Scientist: The target is large ribosomal subunit protein uL14 from Elusimicrobium minutum. The site is a face of strands and nearby loops, and the binder is a nanobody, with each chain numbered sequentially.

Target: MIQLRSIINVADNSGARKVQCFKVRGGHHRDIATLGDVIMCSVRDAIPTSSIKKGDVVRAVVVRVAREKRRKDGSYIRFDENAVCIINENGEPKGTRVFGPIARELRDKNFLKIISLAPEVI

Starting nanobody: QVQLVESGGGVVQPGRSLRLSCAASGFTSSFVNMGWYRQAPGKQRELVASIIPEVGLTNYADSVKGRFTISRDNSKNTMYLQMNSLKPEDTAVYYCAKSRFYDDSNKRYWGQGTQVTVSS

Predicted structure:
Amino acid sequence: MIQLRSIINVADNSGARKVQCFKVRGGHHRDIATLGDVIMCSVRDAIPTSSIKKGDVVRAVVVRVAREKRRKDGSYIRFDENAVCIINENGEPKGTRVFGPIARELRDKNFLKIISLAPEVI
Amino acid sequence: QVQLVESGGGVVQPGRSLRLSCAASGFTSSFVNMGWYRQAPGKQRELVASIIPEVGLTNYADSVKGRFTISRDNSKNTMYLQMNSLKPEDTAVYYCAKSRFYDDSNKRYWGQGTQVTVSS
Repeated sequence: MIQLRSIINVADNSGARKVQCFKVRGGHHRDIATLGDVIMCSVRDAIPTSSIKKGDVVRAVVVRVAREKRRKDGSYIRFDENAVCIINENGEPKGTRVFGPIARELRDKNFLKIISLAPEVI
Repeated sequence: QVQLVESGGGVVQPGRSLRLSCAASGFTSSFVNMGWYRQAPGKQRELVASIIPEVGLTNYADSVKGRFTISRDNSKNTMYLQMNSLKPEDTAVYYCAKSRFYDDSNKRYWGQGTQVTVSS
């Protein structure tokens, strides 16, 4: 799970490397985000030549969580890190590549372009 | 029309303080991000400090942590940068900036800049 003020790795080539969550979308008073949730973040670290700069505010979608999540078939999914991808207001990815595996829950949330850019969906 | 006006720059000796102000006009809605950037001759413009007004979350360049403080006066629609313990390497043109969002047509509003010169 991802809490407010959490610092999270970016799993795409958008130019942002690390972001800090300050708002969870999808209702009032939300403090915790999980797979497929959209969050508002401040960029904490970015590639120096990127159009995205440290301090910028971005939207991101949670693509990996380090906490185990039980699926309907009784299996569990857990990643070795929390990670997000940067998206625009329409939910489209800012980057052109996604690094590492992402959760298949993003397909259920209709992040199909991000799914298509990922090397592995689990 | 959005206008940002910086003030408070000047020439000071090392170790002294300055307070920069950024007055904003022409705005009818909240901004998501406010910040101070600086540009030294021959270098790219870099973030000095930022604040997200809704939640008060701040971010500082490593080179200014502990010395500079960003703040906002909501009643006056004014943003400040308190610069303490100034060093020669702080010499630059300082710009205030405000944006609604990074991908809002890539629009960030800039002021004209104010010169800060730190020399003995």

How are replacements judged?

Colleague: Structures and outcomes alike are computed rather than measured, with each effect coming from a comparison of predicted interfaces. Every mutant is made from, and compared with, the best design so far, called the template.

Scientist: In the binder's CDR1, N33 hydrogen-bonds to the backbone of target G55 and rests on target V57. What does N33Q do?

Colleague: It is expected to hurt. Glutamine keeps both contacts, but target F22 loses binder V55 and L57 while gaining V32. The longer side chain may displace the neighbouring loop.

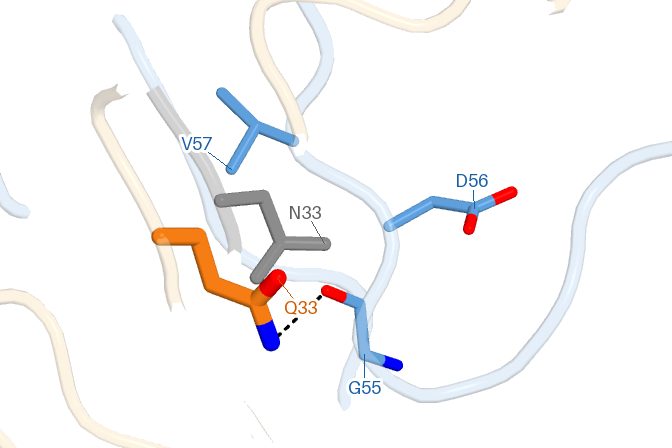
N33Q near target G55, D56 and V57, with the old side chain gray, the new one orange and target residues blue. The close-ups each come from a single predicted structure, whose polar contacts are dashed; the text counts only contacts that most of the models share.

Scientist: In CDR2, binder V55 lies against target F22. What about V55I?

Colleague: That makes a far poorer predicted binder, with no reliable placement on the target. Perhaps the extra methyl group fits badly in this template.

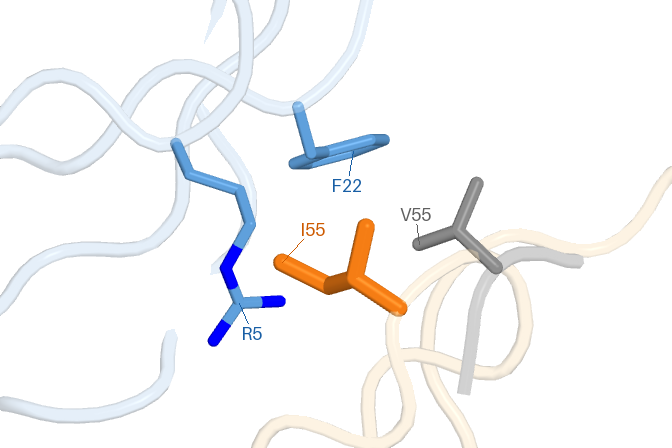
V55I near target R5 and F22.

Scientist: Suppose both replacements join one at binder V32, which has no steady contact: V32I/N33Q/V55I.

Colleague: Together they are expected to help, and this becomes the template. Binder I32 reaches target V57, Q33 keeps its contacts, and I55 touches target F22 while its backbone hydrogen-bonds to target R5. Two of these fare badly alone, so the positions probably depend on each other, though no mutant isolates V32I.

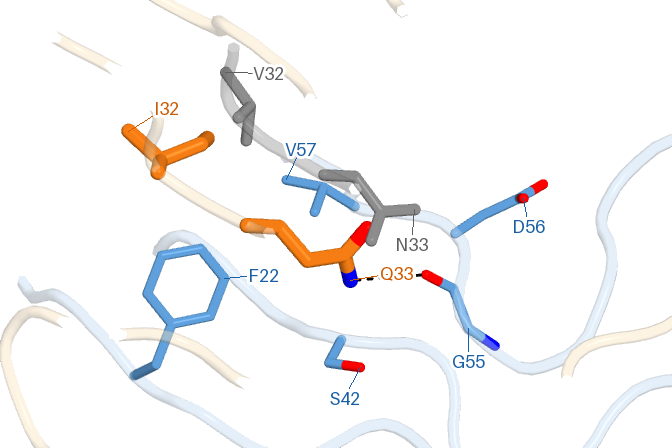
N33Q and V32I near target F22, G55 and V57.

Scientist: With binder I55 now meeting target R5 and F22, how does I55T fare?

Colleague: It is a poorer predicted binder. Threonine keeps the backbone bond but loses F22, suggesting that the aromatic ring prefers a larger, nonpolar partner.

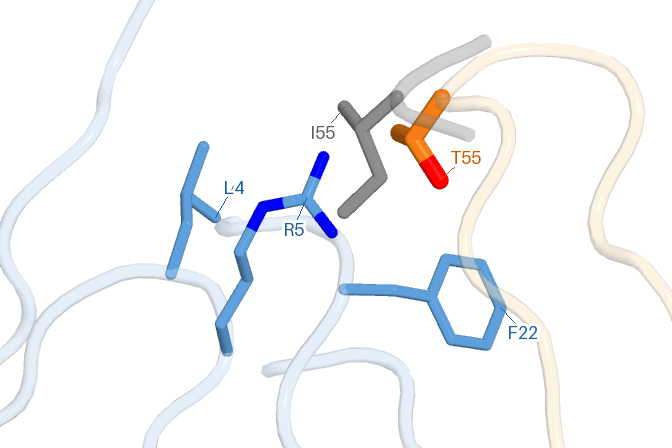
I55T near target L4, R5 and F22.

Scientist: Binder L57 leans on target R5 and Q20. What if it changes along with that same isoleucine, in I55V/L57I?

Colleague: The pair is expected to hurt. Binder V55 loses target F22, although I57 and I32 pick it up. Those contacts may be poor substitutes, but the two replacements cannot be separated.

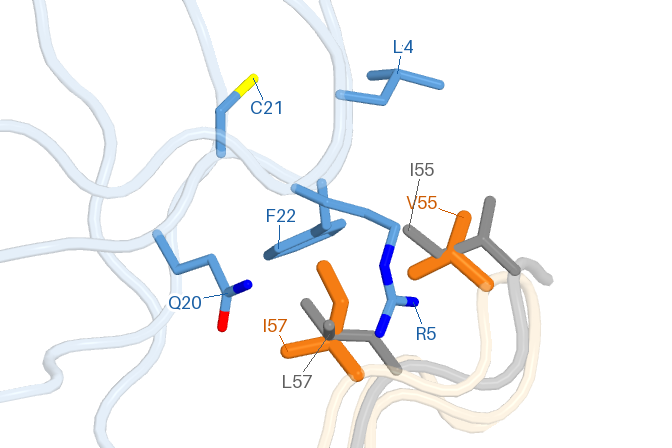
L57I and I55V near target R5, Q20 and F22.

Scientist: Q33N/I55V/S99K restores the starting residues facing target G55, V57 and F22, and changes binder S99, which has no stable contact. What happens?

Colleague: Predicted binding is much poorer, and the nanobody finds no dependable position. Lysine's length and charge might disturb CDR3, or the reversions might suit binder I32 badly.

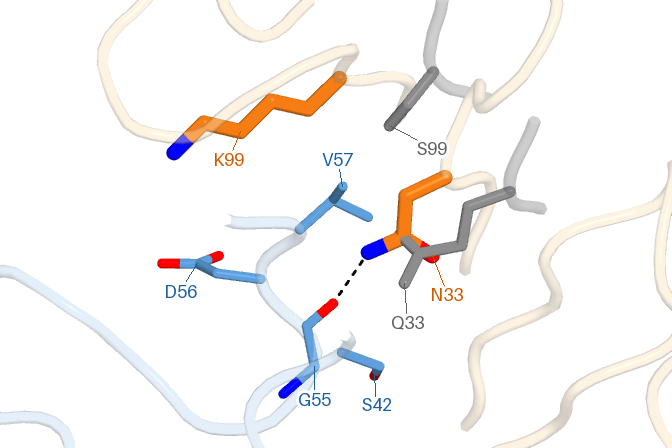
Q33N and S99K near target S42, G55, D56 and V57.

Scientist: And Q33A/I55V/L57I, where the old residues together touch target G55, V57, F22, R5 and Q20?

Colleague: This is expected to hurt. Alanine loses the hydrogen bond to target G55 and only grazes V57. The nanobody shifts, and its F101 leaves target M40. Losing the glutamine anchor plausibly contributes.

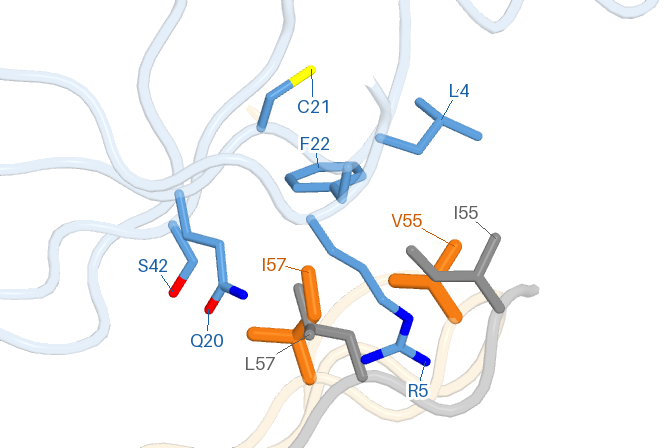
L57I and I55V near target R5, Q20 and F22.

Scientist: Binder E54 and G56 only brush target K23 and R5, respectively, while Q33 bonds to target G55. What of Q33L/E54W/G56Y?

Colleague: It is a far poorer predicted binder, without a trustworthy arrangement. Leucine's side chain cannot hydrogen-bond, and two new aromatic residues could crowd CDR2.

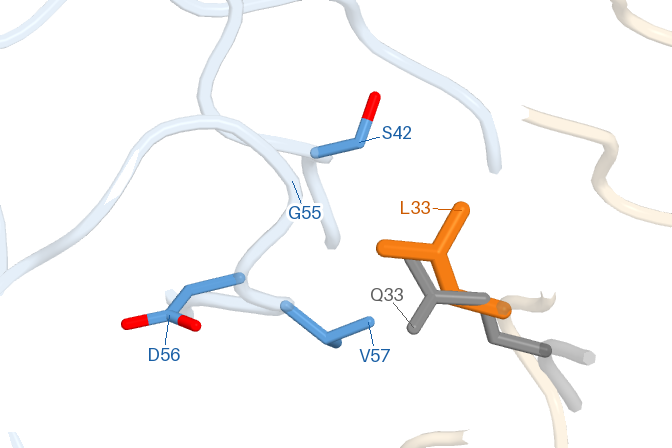
Q33L near target S42, G55, D56 and V57.

Scientist: Q33H/I55D/G56Q changes the binder's partners for target G55, V57, F22 and R5. How does it compare?

Colleague: It is expected to hurt badly, leaving the placement uncertain. A charged aspartate beside target F22 is one possible cause among the three.

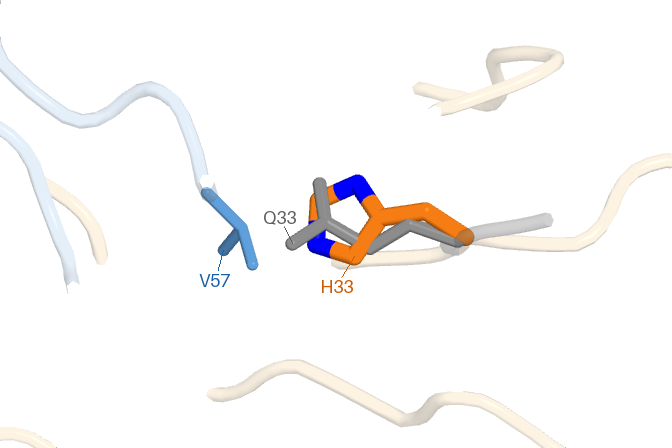
Q33H near target V57, with the old binder laid onto the new pose.

Scientist: What about G56D/S105T/K107Y? The glycine skims target R5, and the two CDR3 residues have no lasting contact.

Colleague: A much poorer predicted binder results, again with no clear docking. Aspartate might seem suited to a nearby arginine, but these replacements may alter the shape of either loop.

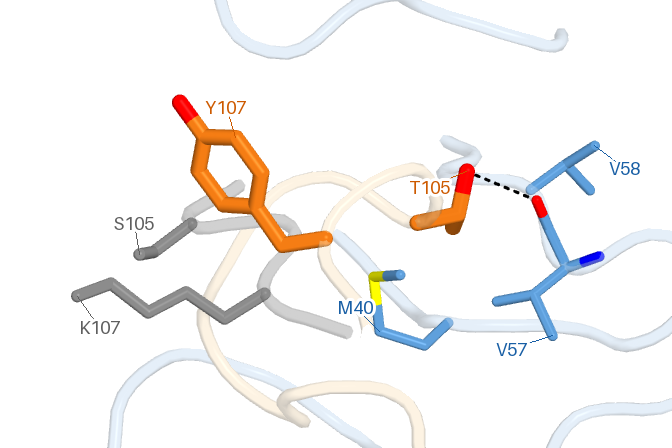
S105T and K107Y with target M40, V57 and V58, the old binder laid onto the new pose.

Scientist: Binder L57 touches target R5 and Q20, T58 grazes target R44, and D104 sits against the like-charged target E89. What does L57S/T58Q/D104N do?

Colleague: It is expected to hurt greatly, and no convincing complex forms. Any relief of charge repulsion may be outweighed by other effects, such as losing leucine's packing.

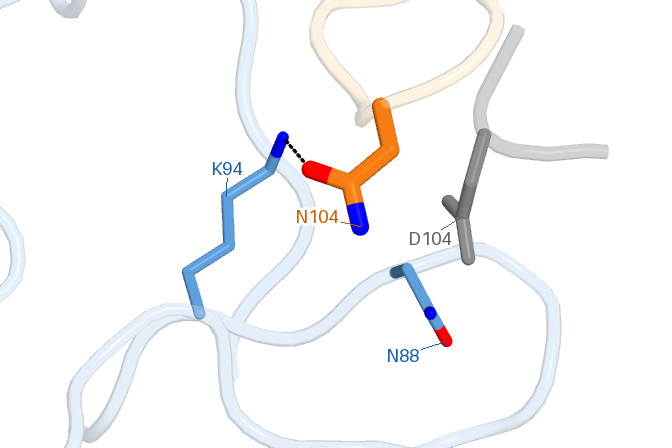
D104N near target N88 and K94, with the old binder laid onto the new pose.

Scientist: And G56Q alone, at the glycine that skims target R5?

Colleague: Predicted binding is essentially unchanged, so the template stays. Glutamine also hardly reaches R5, and gains elsewhere may offset binder L57 losing that arginine.

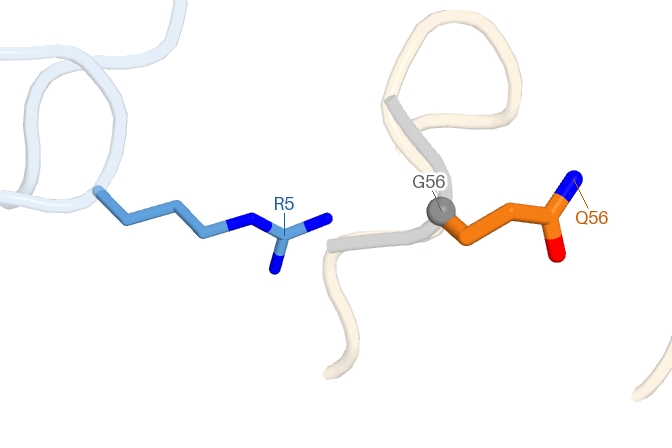
G56Q near target R5.

Scientist: Neither binder M34 nor S99 steadily touches the target. What comes of M34V/S99T?

Colleague: It is a far better predicted binder and becomes the template. Neither new residue makes steady contact, but binder I32 gains target F22, F101 gains target V58, and D104 hydrogen-bonds to the backbone of target E89. Beta-branched side chains restrict backbone motion, so either or both may hold the loops in a useful shape.

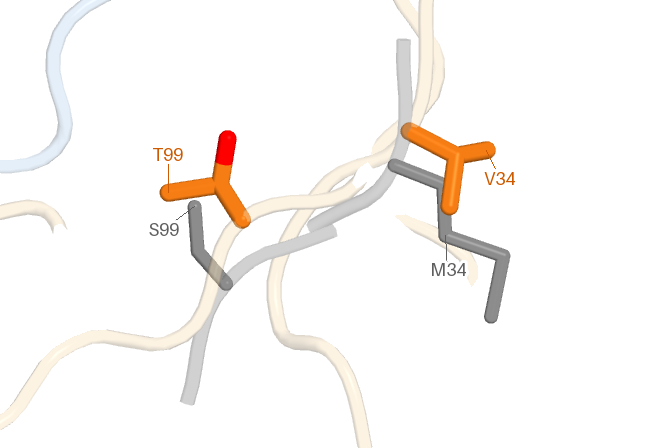
M34V and S99T, with no target residue close enough to be drawn.

Scientist: In this template, binder E54 forms a salt bridge with target K23. What does E54A change?

Colleague: It is expected to make little difference and is not kept. The bridge disappears, while binder I55 gains target L4 and N59 bonds to target S42. The bridge may be worth little, as is common where water competes for charges.

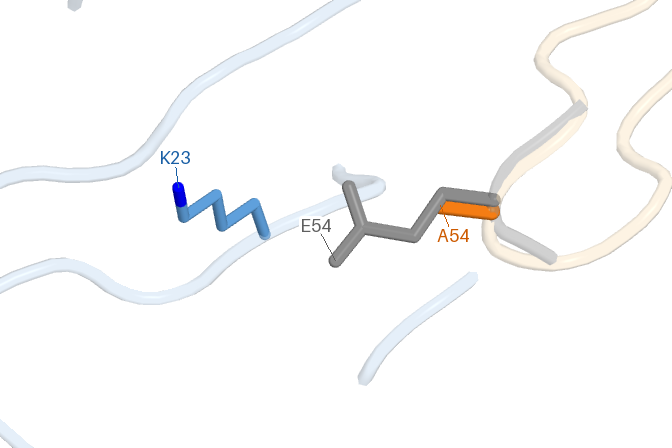
E54A near target K23.

Scientist: Binder Q33 still meets target G55 and V57, and I55 meets target R5 and F22. How about Q33N/I55T?

Colleague: That gives a poorer predicted binder. Asparagine keeps its hydrogen bond but loses V57, while threonine loses R5 and scarcely reaches F22. Both seem too small to maintain the packing.

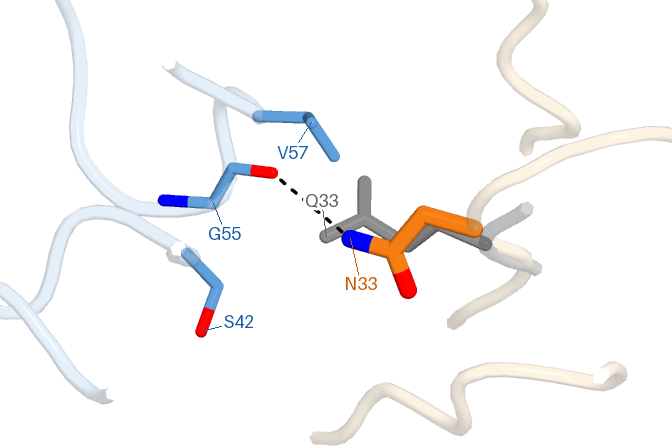
Q33N near target S42, G55 and V57.

Scientist: What if the glycine grazing target R5 becomes tryptophan, G56W?

Colleague: That is expected to hurt severely, with no credible placement. The turn may lack room for the rings, or need backbone angles that favor glycine.

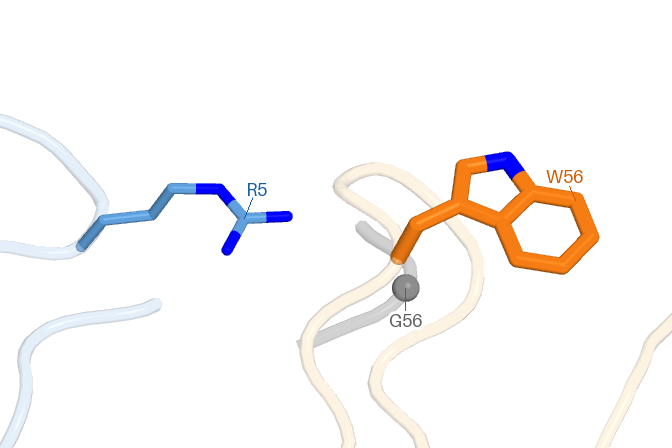
G56W near target R5.

Scientist: And G56Q on the present template, at the same light contact with target R5?

Colleague: Here it is a far poorer predicted binder. Glutamine still only brushes R5, but despite some new contacts, binder I32 loses target F22 and N59 loses hydrogen bonds to target V43 and R44. Since it was neutral before M34V/S99T, the loops may now be less able to accommodate it.

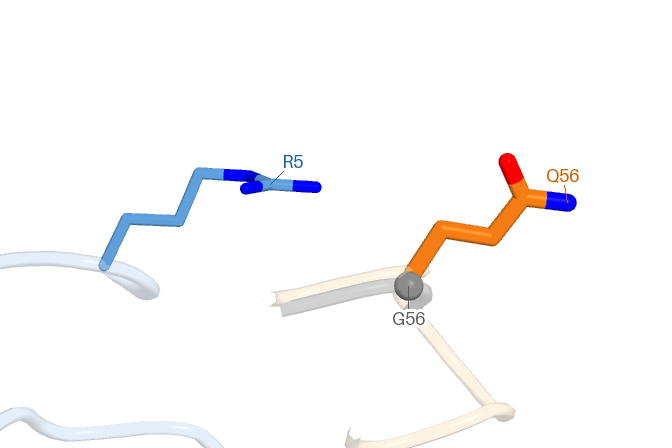
G56Q beside target R5.

Scientist: Binder K107 has no steady partner on the target. What does reversing its charge with K107E do?

Colleague: It is expected to help slightly and is kept. Glutamate has no steady partner either; binder N59 gains a hydrogen bond to target S42, and R108 loses one to target G55. These contacts do not clearly explain the gain.

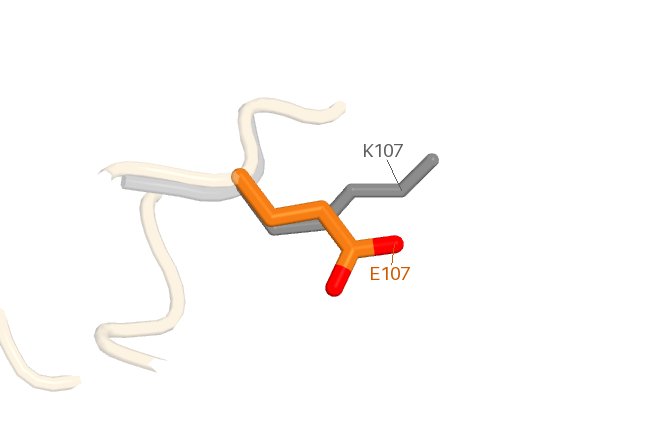
K107E, with no target residue close enough to be drawn.

Scientist: Which design is best overall?

Colleague: The one carrying V32I/N33Q/M34V/V55I/S99T/K107E, a far better predicted binder than the start, with a confidently modelled interface.

Final nanobody: QVQLVESGGGVVQPGRSLRLSCAASGFTSSFIQVGWYRQAPGKQRELVASIIPEIGLTNYADSVKGRFTISRDNSKNTMYLQMNSLKPEDTAVYYCAKTRFYDDSNERYWGQGTQVTVSS

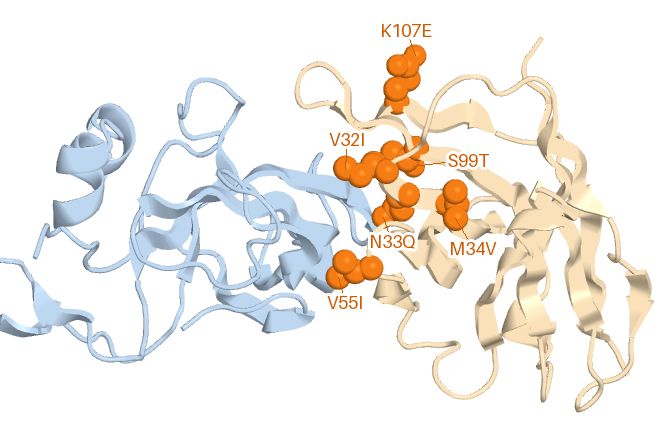
The final complex, with the target pale blue, the binder pale orange and side chains that differ from the start as orange spheres.

Scientist: So what does this target want from a binder?

Colleague: The predictions favor nonpolar cover for target F22, M40, V57 and V58, supplied by binder I32, I52, I55 and F101, with L57 against target R5 and Q20. They also favor hydrogen bonds to the target's backbone, from binder Q33 to G55, N59 to V43 and N106 to V57. Around these, binder D62, D104 and R108 form salt bridges with target K54, R59 and D56, respectively, though none is tested alone. The bridge from binder E54 appears dispensable.

Within the binder, the predictions favor keeping I32, Q33 and I55 as a set, V34 and T99 as a pair, glycine at 56 and, mildly, glutamate at 107. In that setting, they argue against smaller or polar residues at 55 and bulk at 56, and every mutant that replaces Q33 fares worse, though always alongside other replacements.